The target was the quinol monooxygenase YgiN from Alphaproteobacteria. Its binding site consisted of a helical stretch rich in alanine and a neighbouring β-strand, and the binder was a nanobody (VHH).

Target sequence: MPLTVIATLRARKGLEQSLFDALKALLPPTRAEAGCVIYDMHRSIEEPGTFKFFEIWESRTHWDAHMQTAHLTAFAARQAELAESWELFVGEKVEAP

Starting nanobody: QVQLQESGGGLVQAGGSLRLSCAASGSIDSIYIMGWYRQAPGKEREFVAAIFSNGIINYADSVKGRFTISRDNAKNTVYLQMNSLKPEDTAVYYCAVFNLGRSGKTYWGQGTQVTVSS

Predicted complex (target, then binder):
Amino acid sequence: MPLTVIATLRARKGLEQSLFDALKALLPPTRAEAGCVIYDMHRSIEEPGTFKFFEIWESRTHWDAHMQTAHLTAFAARQAELAESWELFVGEKVEAP
Amino acid sequence: QVQLQESGGGLVQAGGSLRLSCAASGSIDSIYIMGWYRQAPGKEREFVAAIFSNGIINYADSVKGRFTISRDNAKNTVYLQMNSLKPEDTAVYYCAVFNLGRSGKTYWGQGTQVTVSS
């Protein structure tokens, strides 16, 4: 069952560019992972230093594996110093005729 | 709510060793990552070492081969064994915990001073 993930990360004051660079670096290796259907990064226009990811994964299992990859865990070690907060929405697409 | 208490800092001569401890309490069953960060005077806080709930460990390049992070899950405690200390390791060391797969923020300890004299 496909999984939708929407993640929001908010940079610590003064670290907006650093968080941007670290997040952008995740795009190529994440997009190469098994089961990654969509992995798009967006920069907030109204809140500089806020970034949002729109992700589609083939399954919850694929997303769980993503959370254990070398590139994601290396970023996570930096996340504590770069981001002041993050939010996750995890769901499934509602289809309609 | 998570509370963190660091201990084990102090004054040591270059080449010496220290072992830091960080005990986590409160609502910690969802803790995913525990780590150590440091801040020297006039510098930004920087990553030192982290250990993930699945056993993955990351080190900053500047401490690889000298520092070892470990965890006692029964006590919700993370340790940092610091060997071959150098004056540039002088900093306040902060314990941090956070999770990656859930909404959240980083919880920080109050810090413990490590001073390495030449």
């Amino acid at each position: 069952m496909p999984l939708t993930v929407i993640a929001t990360l908010r940079a610590r004051k003064g670290l907006e560019q650093s968080l941007f660079d670290a997040l952008k670096a995740l795009l190529p290796p994440t997009r190469a992972e098994a089961g990654c259907v969509i992995y798009d990064m967006h920069r907030s226009i109204e809140e500089p230093g806020t970034f949002k990811f729109f992700e589609i994964w083939e399954s919850r299992t694929h997303w769980d594996a993503h959370m254990q990859t070398a590139h994601l865990t290396a970023f996570a070690a930096r996340q504590a110093e770069l981001a002041e907060s993050w939010e996750l929405f995890v769901g499934e697409k509602v289809e309609a005729p | 709510q998570v509370q963190l208490q660091e201990s084990g800092g102090g004054l040591v001569q270059a080449g010496g060793s220290l072992r830091l401890s960080c005990a986590a309490s409160g609502s910690i069953d969802s803790i995913y990552i525990m780590g150590w960060y440091r801040q020297a005077p006039g510098k930004e806080r920087e990553f030192v070492a982290a250990i993930f709930s699945n056993g993955i460990i990351n080190y900053a390049d500047s401490v690889k081969g000298r520092f070892t992070i470990s965890r006692d899950n029964a006590k919700n405690t993370v340790y940092l064994q610091m060997n071959s200390l150098k004056p540039e390791d002088t900093a306040v060391y902060y314990c941090a915990v956070f999770n990656l797969g859930r909404s959240g923020k980083t919880y920080w300890g109050q810090g413990t001073q490590v001073t390495v004299s030449s």

At the start, the nanobody's framework lay against target A77, A80 and E81, and CDR2 covered target Q68, T73 and A76. CDR3 reached from the helices to the strand at target W86, E87 and L88. Each design was made from, and compared with, the best one so far, called the parent. All structures and binding effects were computed, and experiments might show otherwise.

## Design 1: F52L and G104M

Together, F52L in CDR2 and G104M in CDR3 were predicted to weaken binding greatly. In the parent, F52 rested on target T73 and A76, while G104 shared a backbone hydrogen bond with target W86. The variant could not be placed reliably, and the effects of the two changes could not be separated.

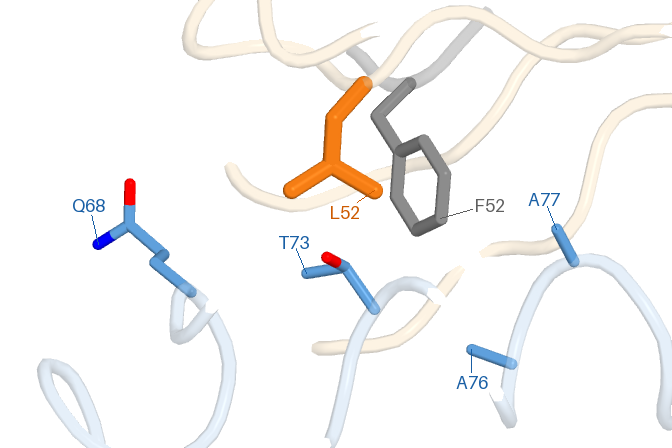
F52L is shown near target T73, A76 and A77, with the old side chain gray, the new one orange and target residues blue. Only one of the repeated predictions is pictured each time, with dashes for its possible hydrogen bonds; the text counts only contacts that most of the models share.

## Design 2: G104F

G104F alone was predicted to weaken binding. The new ring lay along target W86, E87 and L88, but the backbone hydrogen bond to W86 disappeared and the nanobody shifted. CDR1 gained contacts, while binder F98 and L100 both left target A76, suggesting that the ring was accommodated at its neighbours' expense.

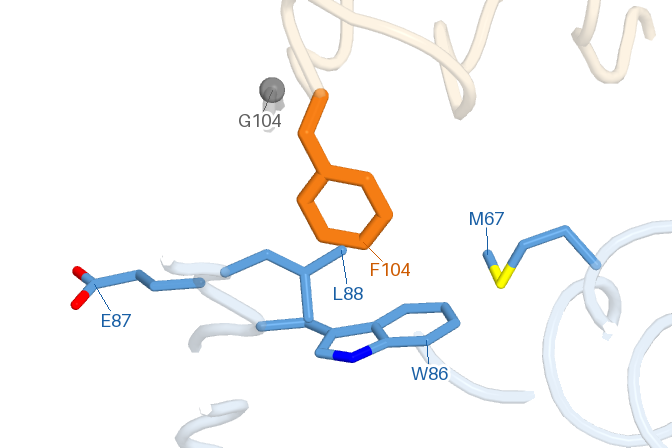
G104F is shown beside target W86, E87 and L88, with the parent superposed on the new pose.

## Design 3: T106S

With T106S in CDR3, the nanobody was expected to be a much weaker binder. T106 had touched target A80, and serine lacks the methyl group that may have served this contact. No dependable complex emerged to explain so large an effect.

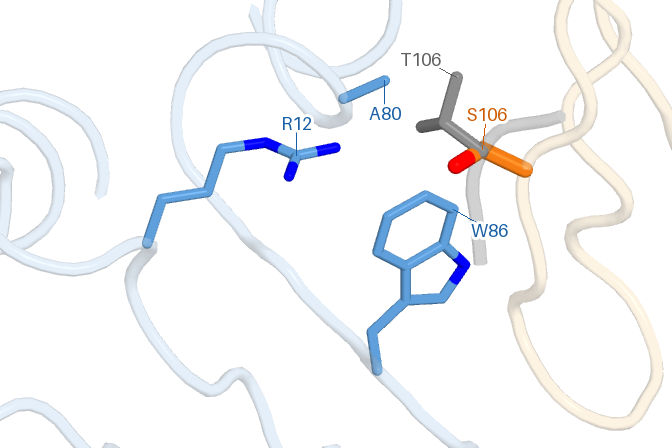
T106S is shown with target R12, A80 and W86.

## Design 4: L100P

The CDR3 change L100P was predicted to weaken binding. Leucine had nestled against target M67, L72 and A76, whereas proline met M67 and L88 in a shifted pose. Binder G101 gained a backbone hydrogen bond to target R60, but binder R102 lost its bond to target W86. Proline's constrained backbone may have reshaped the loop.

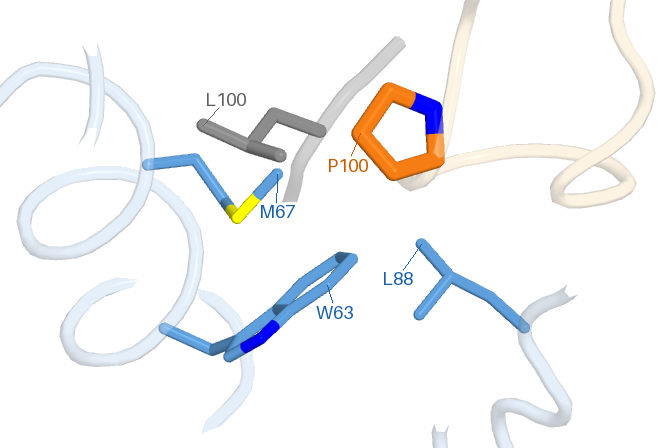
L100P is shown near target W63, M67 and L88, with the parent superposed on the new pose.

## Design 5: L100Y and S103P

Combining L100Y and S103P in CDR3 was predicted to weaken binding sharply. S103 had touched target E87 and hydrogen-bonded to the backbone of target L88. Proline lacks serine's hydroxyl, and tyrosine may have fitted leucine's nonpolar patch poorly. Either could have contributed, but the variant's placement was uncertain.

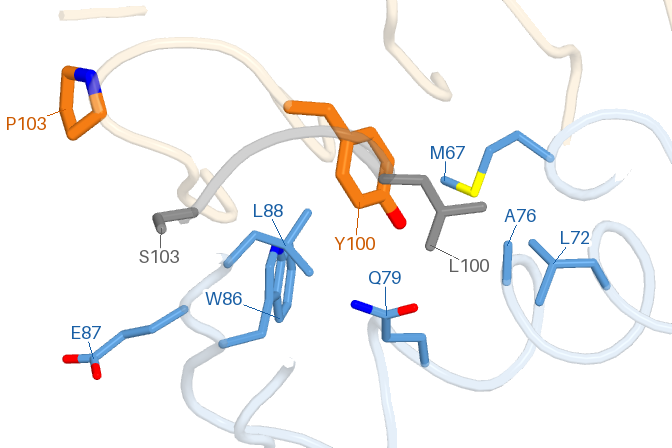
L100Y and S103P are overlaid on the parent's pose near target M67, L72, E87 and L88.

## Design 6: G101S

G101S in CDR3 was expected to give a far weaker binder. G101 had only grazed target W63, M67 and L88, and the variant had no trustworthy pose, so contacts did not explain the result. The loop may have needed backbone angles that glycine adopts most easily.

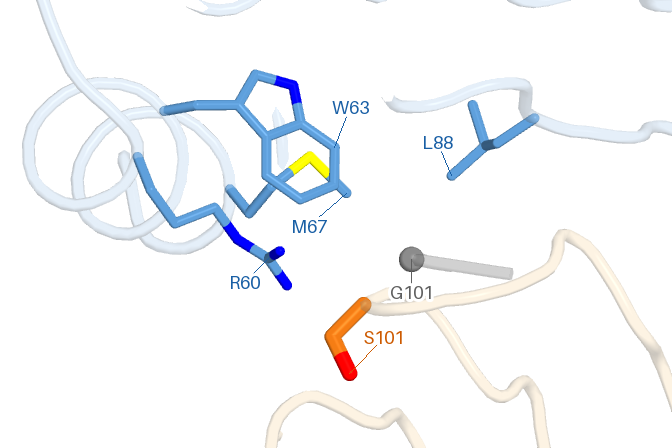
G101S is shown with target R60, W63, M67 and L88.

## Design 7: L100A

Shortening the CDR3 leucine through L100A was predicted to weaken binding severely. No reliable arrangement was found, but a lone methyl group probably could not span target M67, L72 and A76 as leucine had.

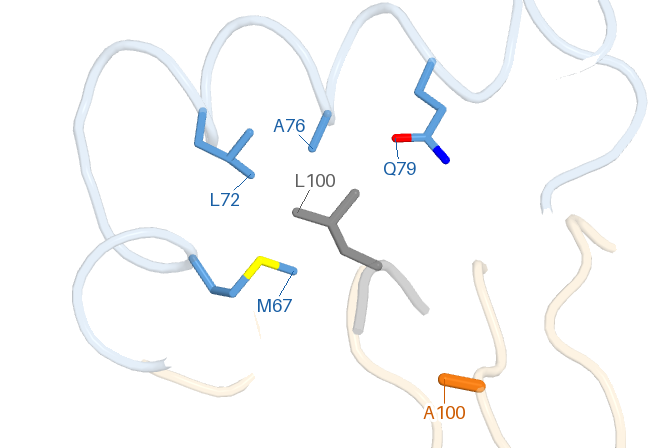
L100A is overlaid on the parent's pose beside target M67, L72 and A76.

## Design 8: I56R

The nanobody carrying I56R in CDR2 was expected to be a much weaker binder. Isoleucine had leaned on target Q68 and T73, neither of which offered a negative charge to pair with arginine. That mismatch was only a possible cause, since the new complex could not be modelled with confidence.

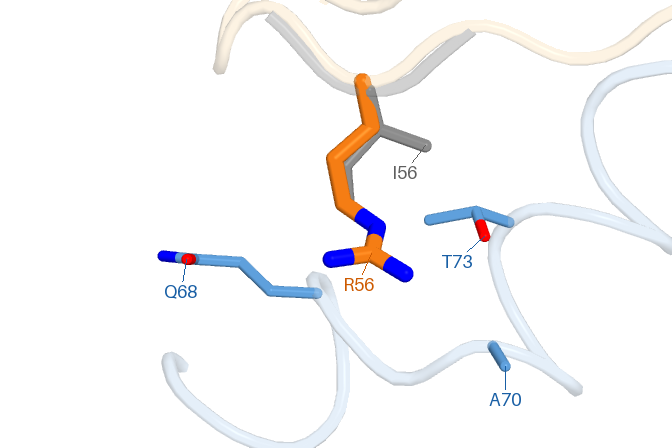
I56R is overlaid on the parent's pose near target Q68, A70 and T73.

## Design 9: I33L

I33L in CDR1 was predicted to strengthen binding, and this design became the parent. Isoleucine had scarcely reached target A76, while leucine, which branches one carbon farther out, settled against it. The nanobody shifted, and binder Y32 gained contacts with target M67 and A76 and a hydrogen bond to the M67 backbone. These gains apparently outweighed the separation of binder I56 from target T73, and of binder F98 from target A76 and A80.

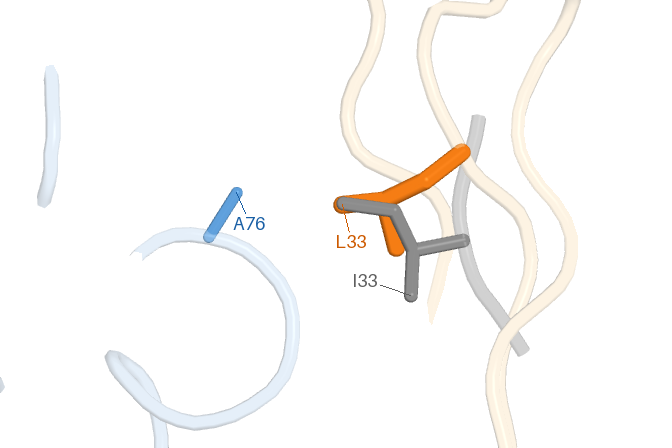
I33L is shown beside target A76.

## Design 10: F98V and L100R

The CDR3 pair F98V and L100R was predicted to weaken binding greatly. In the new parent, F98 touched target W86 and L88, and L100 touched target W63. Valine kept only the W86 contact, and arginine found no lasting partner. Reduced hydrophobic packing was a plausible cause, though neither change was tested alone.

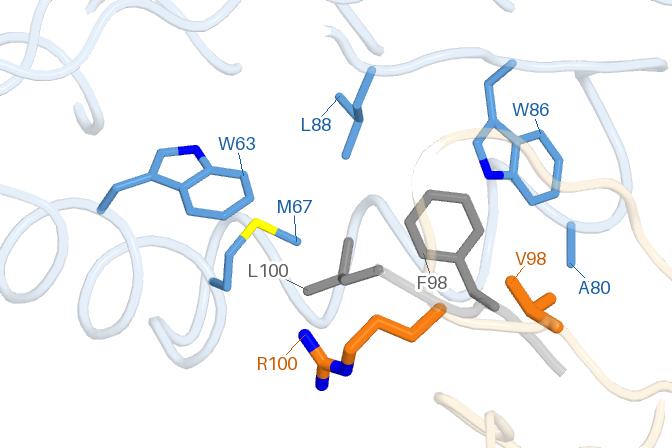
F98V and L100R are shown with target W63, M67, W86 and L88.

## Design 11: Y32F and F98W

Y32F in CDR1 with F98W in CDR3 was expected to yield a weaker binder. F32 stayed against target M67 and exchanged A76 for L72, but without a hydroxyl it made no hydrogen bond to the M67 backbone. W98 touched target A76, Q79 and W86 and left L88. The missing bond, the bulkier ring at 98, or both may have been responsible.

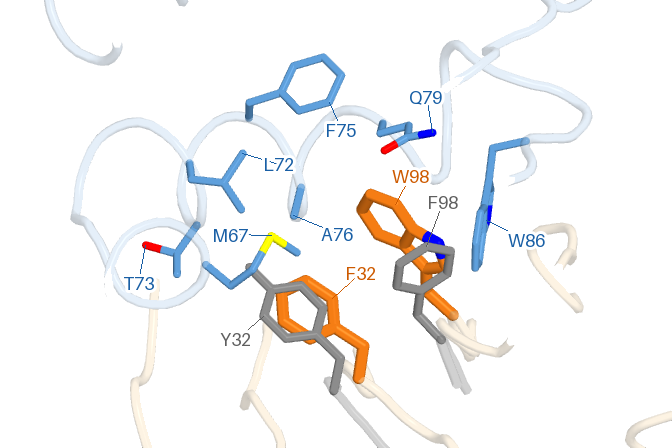
Y32F and F98W are shown among target M67, L72, A76, Q79 and W86.

## Design 12: L33M and F52Y

L33M in CDR1 and F52Y in CDR2 were together predicted to weaken binding by a wide margin. In a shifted pose, methionine only brushed target A76. Y52 hydrogen-bonded to the backbone of target T73 but gave up phenylalanine's contacts with target A76 and A77. The new bond seemingly did not make up for looser packing over these alanines.

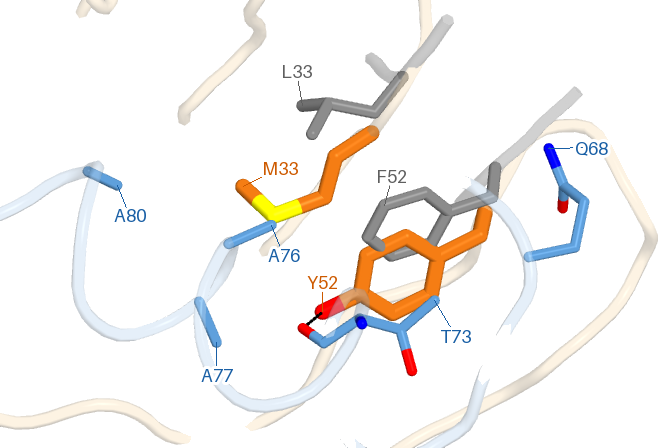
L33M and F52Y are shown near target T73, A76, A77 and A80.

## Design 13: F98I and G104F

Pairing F98I with G104F in CDR3 was predicted to strengthen binding, and both were carried forward. I98 kept contact with target W86 and released L88. F104 traded glycine's backbone hydrogen bond, made to target L88 in this parent, for packing along W86, E87 and L88.

G104F alone had been unfavourable in design 2. The smaller residue at 98 may have made room for the ring, or the pose that followed I33L may have suited it better.

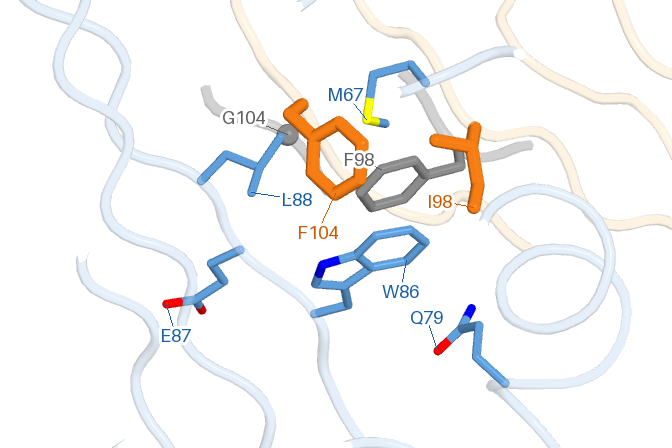
F98I and G104F are shown beside target W86, E87 and L88.

## Design 14: L33K and N58G

With L33K in CDR1 and N58G in CDR2, the design was expected to be a far weaker binder. L33 had covered target A76, and N58 target A77. The variant's position was unresolved, but lysine would bring a charge to a nonpolar surface, and glycine would leave no side chain to pack.

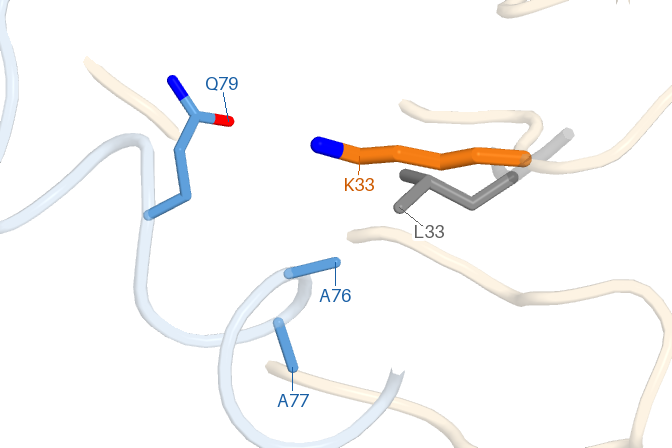
L33K is shown with target A76, A77 and Q79.

## Design 15: Y32W and N58H

Y32W in CDR1 and N58H in CDR2 were predicted to strengthen binding, and both passed into the parent. Tryptophan, a broad ring system with an NH donor, retained the hydrogen bond to the target M67 backbone and the packing against M67 and A76, while adding L72 and W86. Histidine kept target A77 and also touched T73 and A74, hydrogen-bonding to T73 and to the A74 backbone. Either change could have driven the gain, which came despite a lost salt bridge between binder E44 and target R12.

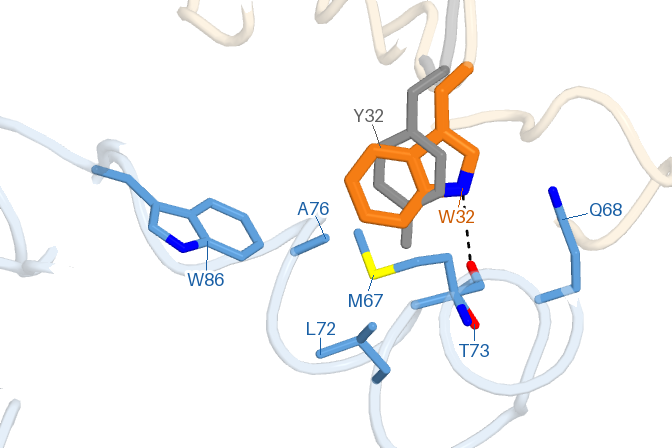
Y32W is shown among target M67, L72, A76 and W86.

## Design 16: L100A

On this parent, L100A in CDR3 was predicted to weaken binding. Leucine had rested on target M67, while alanine made no persistent contact. The penalty was milder than in design 7, perhaps because binder W32 now covered the patch that leucine had originally occupied.

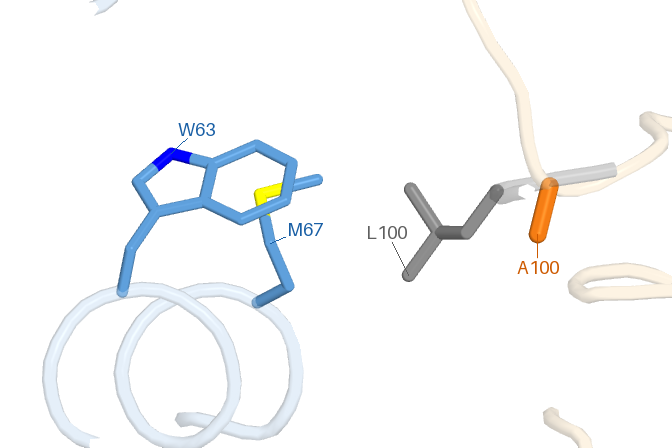
L100A is shown beside target W63 and M67.

## The resulting interface

Design 15 was the best overall, carrying Y32W, I33L, N58H, F98I and G104F. Its interface was modelled with confidence, and it was expected to be a much stronger binder than the starting nanobody.

Final sequence: QVQLQESGGGLVQAGGSLRLSCAASGSIDSIWLMGWYRQAPGKEREFVAAIFSNGIIHYADSVKGRFTISRDNAKNTVYLQMNSLKPEDTAVYYCAVINLGRSFKTYWGQGTQVTVSS

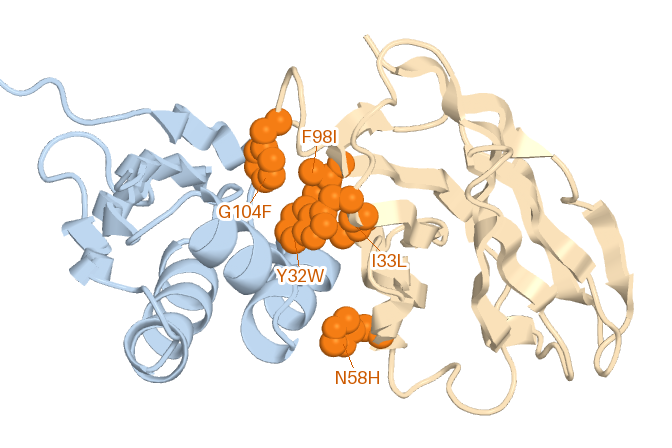
The final complex is shown with the target pale blue, the binder pale orange and the changed side chains as orange spheres.

The predictions favoured close nonpolar packing over target A76 and A77, supplied by leucine at binder position 33 and phenylalanine at 52. Nearby, they favoured rings that could also hydrogen-bond, with tryptophan at 32 facing target M67 and histidine at 58 facing target T73 and A74. Along the target strand, phenylalanine at 104 was favoured in the company of binder I98 and L33. The evidence for W32 with H58, and for I98 with F104, applied to each pair as a whole.

The predictions also favoured keeping binder I56, L100, G101 and T106. Designs that put charged side chains at 33, 56 or 100, introduced proline into CDR3, or shortened L100 were all expected to bind more weakly.